# Fitting a minibinder to a strand edge and a helix

An exposed β-strand edge offers backbone hydrogen bonds, but water can satisfy those too. To compete, a binder has to match their geometry while fitting its side chains to the surface around them. On the small subunit of bacterial acetolactate synthase, that surface includes a helix and a mix of oily, polar and charged groups.

Target sequence: MKRIYSVLVENRSGVLCKVAGLFSRRCFNIDSLAVGETDDREVSRMTIVSSGDERTIEQIEKQLNKKLDVIKVKTFDEISSISRELLLMKVKYNKSNRRDIMENCEIMNAQIVDMSKHTMLIQMCDTPERIQLLISMFKSVSIVEVARTGTLALPKCSETD

Starting 63-residue minibinder: GIVAFIWKVEVGEQTVDVSFTSRDKKNFDKFKKAVEHAAKATAERLGTDDVKITFSMIEGLNN

Co-folded model of the target and the binder:
């Protein structure tokens, strides 16, 4: 069971490290952690994706709500939210597979953002599920390196009215 | 512009993708230390020395 936590925190002094340390010290199953400033420079949003059972989910919510520096915690699932992740993936290519790679990027609405004689840097901003699909389409291609931001998510507009 | 700092944190069999996006680098060092501390604390709980942190940086996300 996958659960998403949206955590508003004060953007100063080590509040972020305390929250991250709490997740690590309590052996929570964290898949990704993305932190960024909100429109208020004094406030950051931390998006945490965790895999666990209902009890683990309840423990995470309880621990987050106890922290003095946390402004607000929202918890939601994939169905009630809109999620996005940024992927950068560098692959090696040759004359025999260059066209297939370019076609797959076009099919998946991924962008080739840099290219050399031997490598290609691919960008995709989409749901985590579509990003995983792109990676699986490239199983037979030599992948040089992958960078994934982890999941950003907010509740659907219908969930917060 | 905006800068994204990306870590892939591997401790034993556990892998976590972490990112920090900011308009400036003001809190980067504190967040970096928090990521390193979390990795070390996790390794201690798991009883392993198997820790790998891979770092990437992306600039100009709004360009």
């Amino acid at each position: 069971m996958k659960r998403i936590y949206s955590v508003l925190v004060e953007n100063r002094s080590g509040v972020l490290c305390k929250v991250a340390g709490l997740f690590s010290r309590r052996c929570f199953n964290i898949d990704s952690l993305a932190v960024g400033e909100t429109d208020d420079r004094e406030v950051s949003r931390m998006t945490i994706v965790s895999s666990g059972d209902e009890r683990t989910i309840e423990q995470i919510e309880k621990q987050l709500n106890k922290k003095l520096d946390v402004i607000k915690v929202k918890t939601f699932d994939e169905i009630s939210s809109i999620s996005r992740e940024l992927l950068l993936m560098k692959v090696k290519y040759n004359k025999s597979n260059r066209r297939d790679i370019m076609e797959n990027c076009e099919i998946m609405n991924a962008q080739i953002v840099d290219m050399s004689k031997h490598t290609m840097l691919i960008q995709m901003c989409d749901t985590p599920e579509r990003i995983q699909l792109l990676i699986s389409m490239f199983k037979s291609v030599s992948i040089v390196e992958v960078a994934r931001t982890g999941t950003l998510a907010l509740p659907k507009c219908s969930e917060t009215d | 512009g905006i800068v994204a700092f990306i870590w892939k944190v591997e401790v034993g069999e556990q892998t976590v993708d972490v990112s920090f996006t900011s308009r400036d680098k003001k809190n980067f060092d504190k967040f970096k230390k928090a990521v390193e501390h979390a990795a070390k604390a996790t390794a201690e709980r798991l009883g392993t020395d198997d820790v790998k942190i891979t770092f990437s940086m992306i600039e100009g996300l709004n360009n």

All structures and binding effects here come from computation rather than measurement. Each design mutates the running best, and only a predicted gain carries the mutations forward. Residues belong to the binder unless marked as the target's.

## 1. What do V18L and S19D do?

Prediction: a large loss. In the starting design, Val18 on the binder's second strand rests against target Leu33. Ser19 pairs its backbone with target Leu33 and Val35 and hydrogen-bonds to the backbone of target Thr149. The variant cannot be placed reliably, so extra bulk at 18 and a buried charge at 19 are only possible causes.

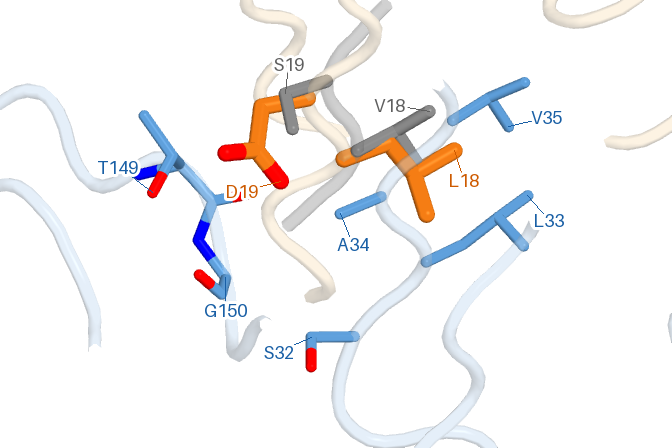
V18L and S19D overlaid on the earlier pose near target Leu33, Val35 and Thr149, with old side chains gray, new ones orange and target residues blue. Only one of the repeated predictions is pictured each time, with dashes for its possible hydrogen bonds; the text goes by what most predictions agree on, which may be fewer bonds.

## 2. How do F31M and S56H fare?

Prediction: essentially no change. On the binder's helix, Met31 keeps phenylalanine's contact with target Leu16 but drops the one with target Val35. His56, on the third strand, packs against target Ala147, while Ser22 loses its hydrogen bond to target Glu37. These shifts may cancel out.

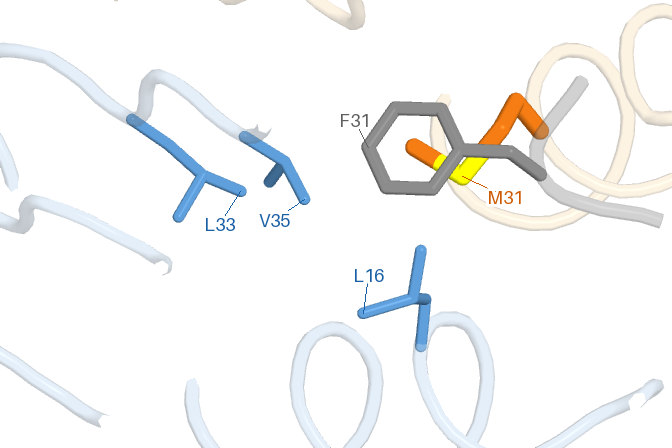
F31M beside target Leu16, Leu33 and Val35.

## 3. What happens with S19Y and I58F?

Prediction: the pair brings a large loss. Ser19 lies against target Thr149, and Ile58, on the third strand, against target Leu88. Either site may lack room for an aromatic ring, but no dependable bound structure emerges to show which.

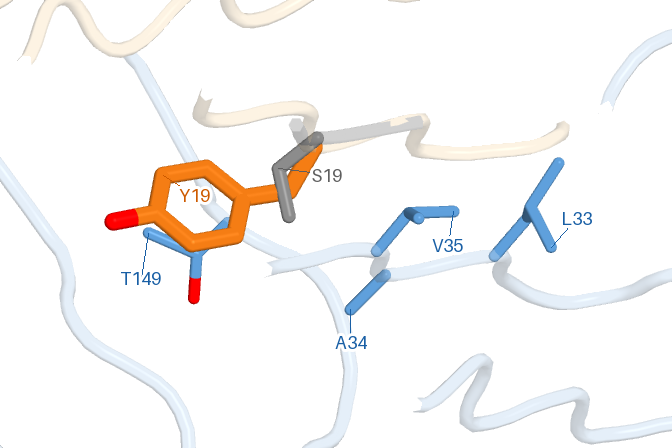
S19Y with target Leu33, Val35 and Thr149.

## 4. What does A38I do alone?

Prediction: a gain, and A38I joins the running best. Ala38, on the helix, only grazes target Ala20 and Ser24. Isoleucine reaches far enough to pack against target Ala20, probably filling space between the helices. Neighbouring contacts shift too: Phe20 meets target Leu16, and His37 takes over from Ala34 against target Cys17.

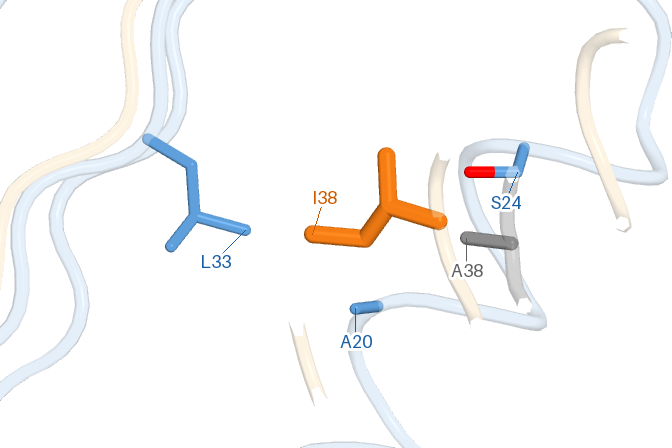
A38I facing target Ala20, Ser24 and Leu33.

## 5. Where do S22T and F31Y lead?

Prediction: to a gain, so both are kept. Thr22 preserves serine's hydrogen bond to target Glu37, and Tyr31 touches target Leu16 as phenylalanine does. The new contacts are nearby, where Thr21 and Arg23 add backbone hydrogen bonds to target Glu37. Threonine's preference for strands may help extend the pairing, though neither mutation is tested alone.

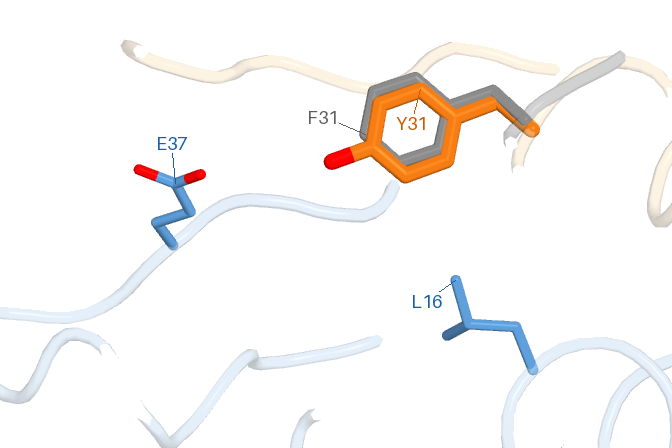
F31Y near target Leu16 and Glu37.

## 6. What comes of H37F and T42L?

Prediction: about level with the running best. His37 and Thr42 make only light contact with the target's helix. Phe37 settles against target Cys17 and Gly21, and Leu42 against target Ser24. The contacts do not explain why this extra packing earns nothing.

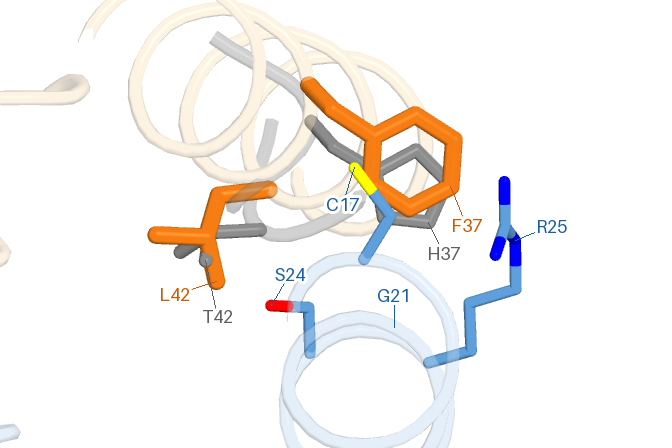
H37F and T42L with target Cys17, Gly21, Ser24 and Arg25.

## 7. How does the helix take A34V and A41V?

Prediction: a gain, and both valines carry forward. Val34 packs against target Leu16 and Cys17, which alanine hardly reaches. Val41 keeps alanine's contact with target Ser24 and adds target Arg25. Slightly larger nonpolar groups plausibly improve the fit between helices, even though Val18 and Phe20 lose contact with target Leu33 and Leu16, respectively.

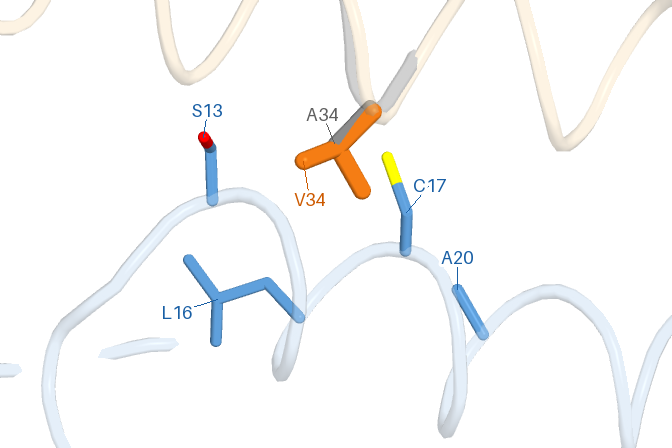
A34V among target Ser13, Leu16, Cys17 and Ala20.

## 8. What about I6Y with S19D?

Prediction: a large loss. Ile6, on the first strand, and Ser19 both lean on target Thr149, and the variant has no trustworthy docking position. Both designs containing S19D fare badly, which suggests that a carboxylate is unwelcome here, although each carries a second mutation.

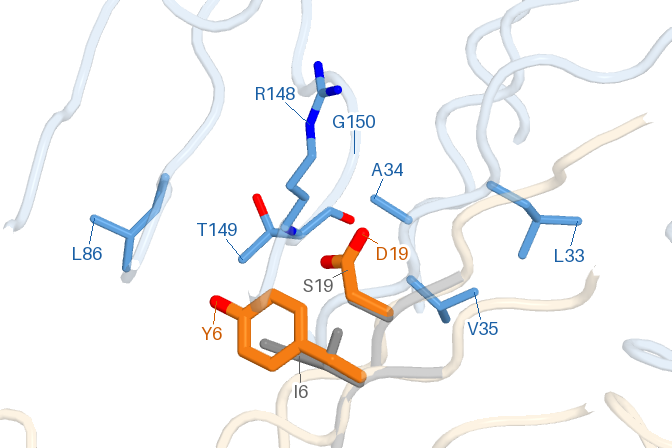
I6Y and S19D overlaid on the earlier pose near target Leu33, Val35 and Thr149.

## 9. What is the effect of I38H?

Prediction: this single mutation causes a large loss. His38 gains a hydrogen bond to target Ser24 but gives up isoleucine's packing against target Ala20. A polar ring appears to be a poor substitute for hydrocarbon between these helices, even with a bonding partner available.

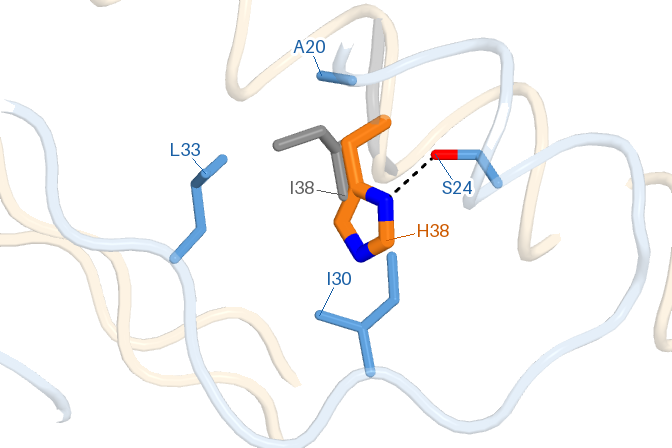
I38H near target Ala20, Ser24, Ile30 and Leu33.

## 10. How does V34Y compare?

Prediction: a large loss. Tyr34 still touches target Leu16 and Cys17, but Tyr31 comes away from target Leu16 and Arg45 stops packing against target Arg25. The ring is probably too big for a space that suits valine, and so disturbs its neighbours.

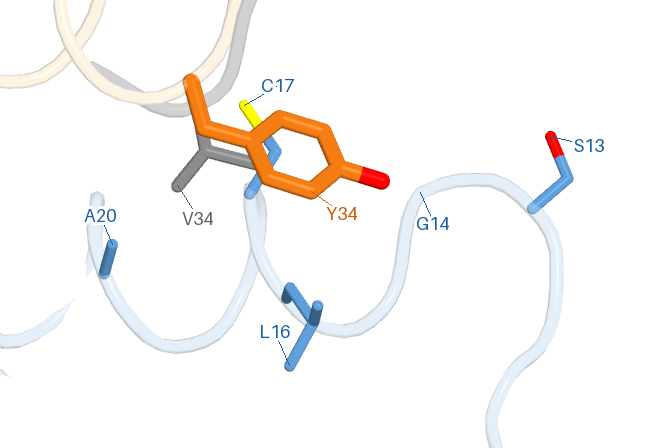
V34Y beside target Ser13, Leu16, Cys17 and Ala20.

## 11. What do T15I and S56N bring?

Prediction: no appreciable difference. Position 15, on the second strand, only skims target Asn29, Ile30 and Asp31 with either side chain. Asn56 makes closer contact with target Ala147 than serine does, but as with histidine in design 2, no benefit is evident.

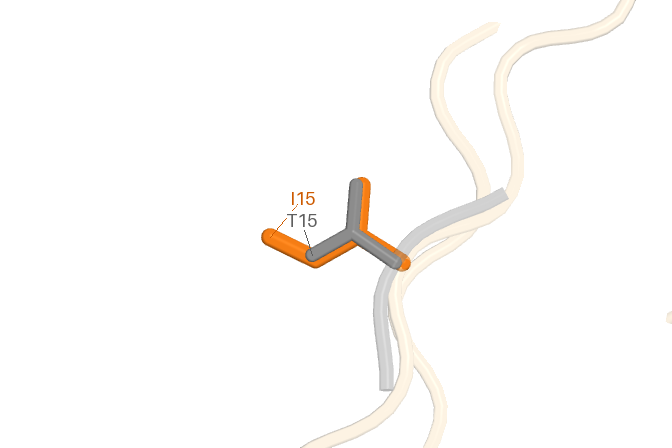
T15I, with no target residue near enough to draw.

## 12. What follows from R23E and I58K?

Prediction: a loss. In the loop, Glu23 trades arginine's backbone hydrogen bond to target Glu37 for a salt bridge with target Arg41. Lys58 still packs against target Leu88 and adds a hydrogen bond to target Gln123. The new polar contacts may not repay the lost bond or the cost of putting a charge beside leucine.

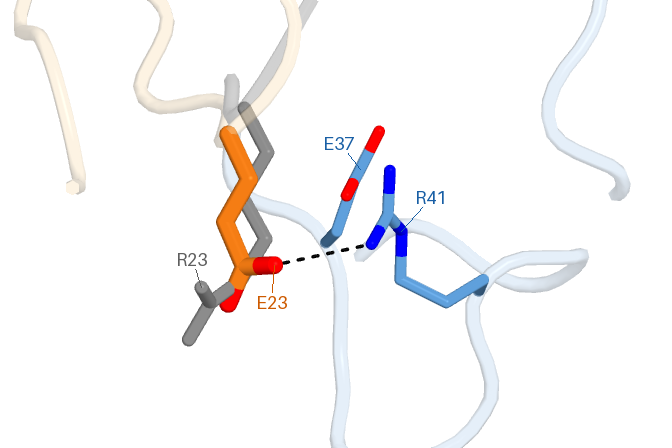
R23E with target Glu37 and Arg41.

## 13. How do Q14D and F20Y perform?

Prediction: together they give a large loss. On the second strand, Gln14 bonds to the backbone of target Phe28 and lies against target Asn29. The shorter aspartate loses that bond and nearly all the contact. Tyr20 stays against target Val35, but its added hydroxyl may be costly to bury. Arg23 also loses its bond to target Glu37.

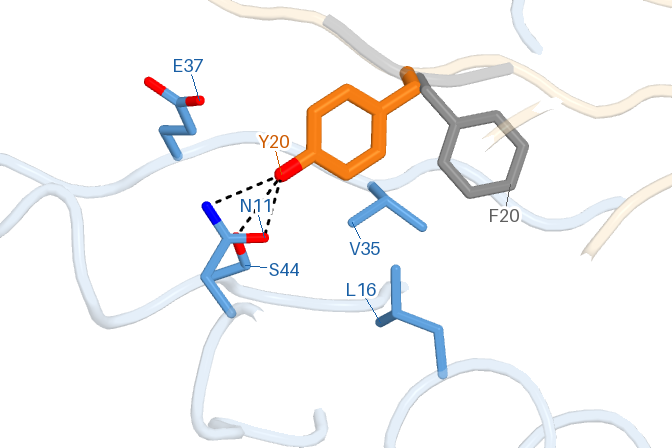
F20Y near target Leu16, Val35 and Glu37.

## 14. What happens with S19R and F20M?

Prediction: a large loss. Arg19 retains the strand pairing but loses serine's hydrogen bond to the backbone of target Thr149. Met20 still meets target Val35, while Thr21 unpairs from target Glu37. Every replacement of Ser19 so far fits a need for something small and polar, though none is tested alone.

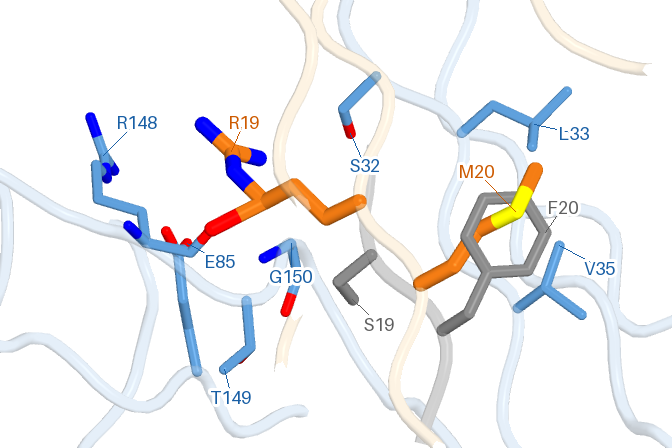
S19R and F20M alongside target Leu33, Val35 and Thr149.

## 15. What do R23D and R45E do?

Prediction: the charge reversals produce a loss. Asp23 forms a salt bridge with target Arg41 but sits near the like charge of target Glu37, which loses its bonds to binder positions 21, 22 and 23. On the helix, Glu45 still touches target Arg25 but cannot donate arginine's hydrogen bonds to the backbone of target Ser24, Cys27 and Phe28. Either mutation could be responsible.

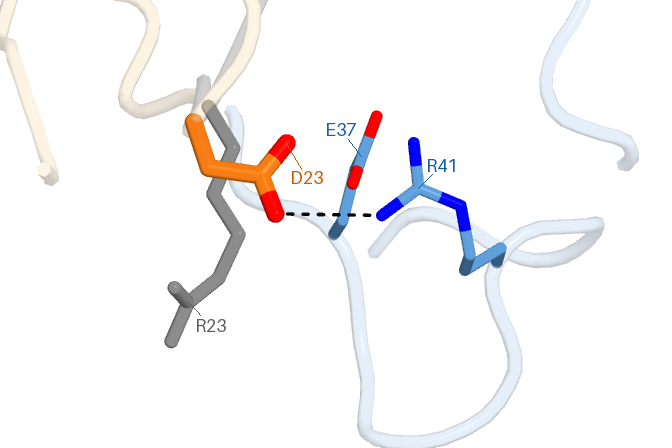
R23D near target Glu37 and Arg41.

## 16. How does V41N fare?

Prediction: roughly unchanged, so valine stays. Asn41 keeps the packing against target Ser24 and Arg25 and adds a hydrogen bond to that serine, while Gln14 and Arg45 each lose some contact. The polar surroundings probably make this position tolerant of either side chain.

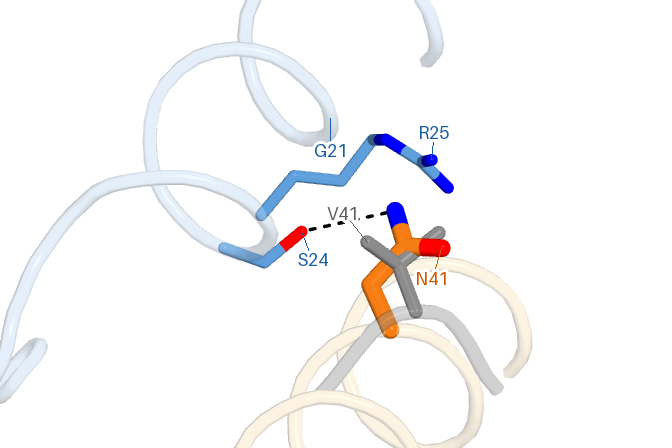
V41N facing target Gly21, Ser24 and Arg25.

## 17. What about K30R with I38K?

Prediction: a large loss. In the running best, Lys30 on the helix rests against target Ser13, and Ile38 against target Ala20. The variant finds no convincing binding position. Given I38H, burying a charge at 38 is the likelier cause, but K30R cannot be excluded.

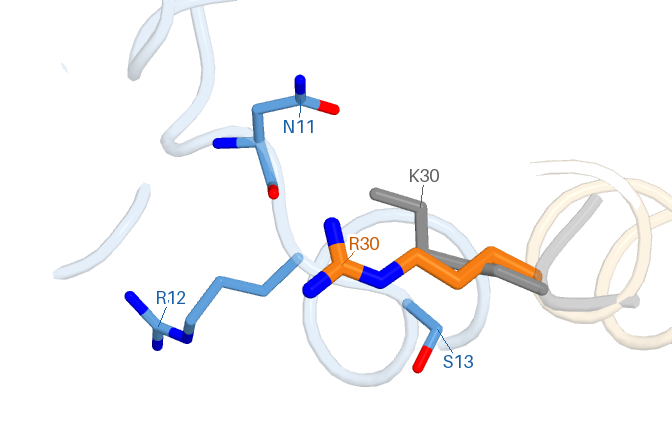
K30R overlaid on the earlier pose near target Asn11, Arg12 and Ser13.

## 18. Where do D17Q and I58W lead?

Prediction: to a large loss. Asp17 pairs its backbone with target Asp31 and Leu33 and sits near target Glu85, so a neutral glutamine might ease repulsion. Tryptophan, however, may be too bulky where Ile58 meets target Leu88. With no reliable structure for this complex, the cause remains open.

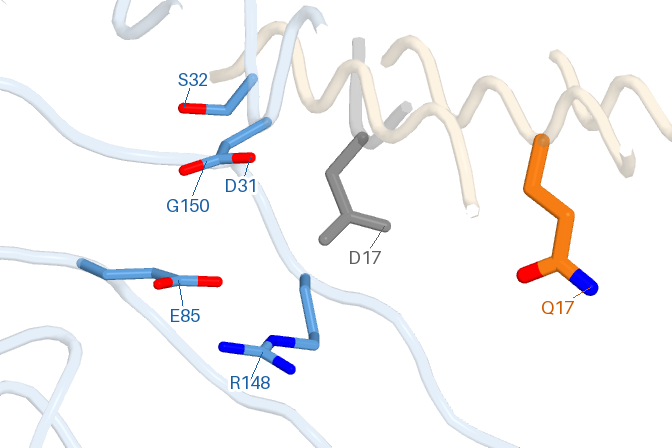
D17Q overlaid on the earlier pose near target Asp31, Glu85 and Arg148.

## The overall best and what this target wants

Design 7 is the overall best. It carries S22T, F31Y, A34V, A38I and A41V, for a large predicted gain over the start.

Its sequence: GIVAFIWKVEVGEQTVDVSFTTRDKKNFDKYKKVVEHIAKVTAERLGTDDVKITFSMIEGLNN

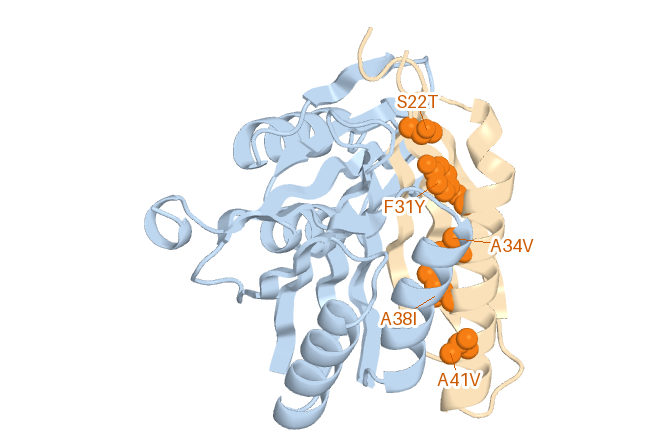
The final complex, with the target pale blue, the binder pale orange and side chains that differ from the start as orange spheres.

The predictions favor a binder strand whose positions 17, 19 and 21 pair with the backbone running from target Asp31 to Glu37. The best version keeps a small serine at 19 beside target Thr149, phenylalanine at 20 against target Val35, and Thr22 and Arg23 bonded to target Glu37. Gln14 and Arg45 reach the target's backbone around its Phe28, and Ile58 covers target Leu88.

On the helix, the predictions favor moderately sized nonpolar side chains: isoleucine at 38 against target Ala20, the clearest single gain, and valine at 34 against target Leu16 and Cys17. Position 41 accepts valine or asparagine, and extra packing at 37, 42 or 56 shows no predicted benefit.

They argue most directly against a polar residue at 38 or a large ring at 34. Less certainly, because the mutations come in pairs, they also disfavor bulk or charge at 19, aromatics or lysine at 58, replacing Phe20, and acidic residues at 14, 23 or 45.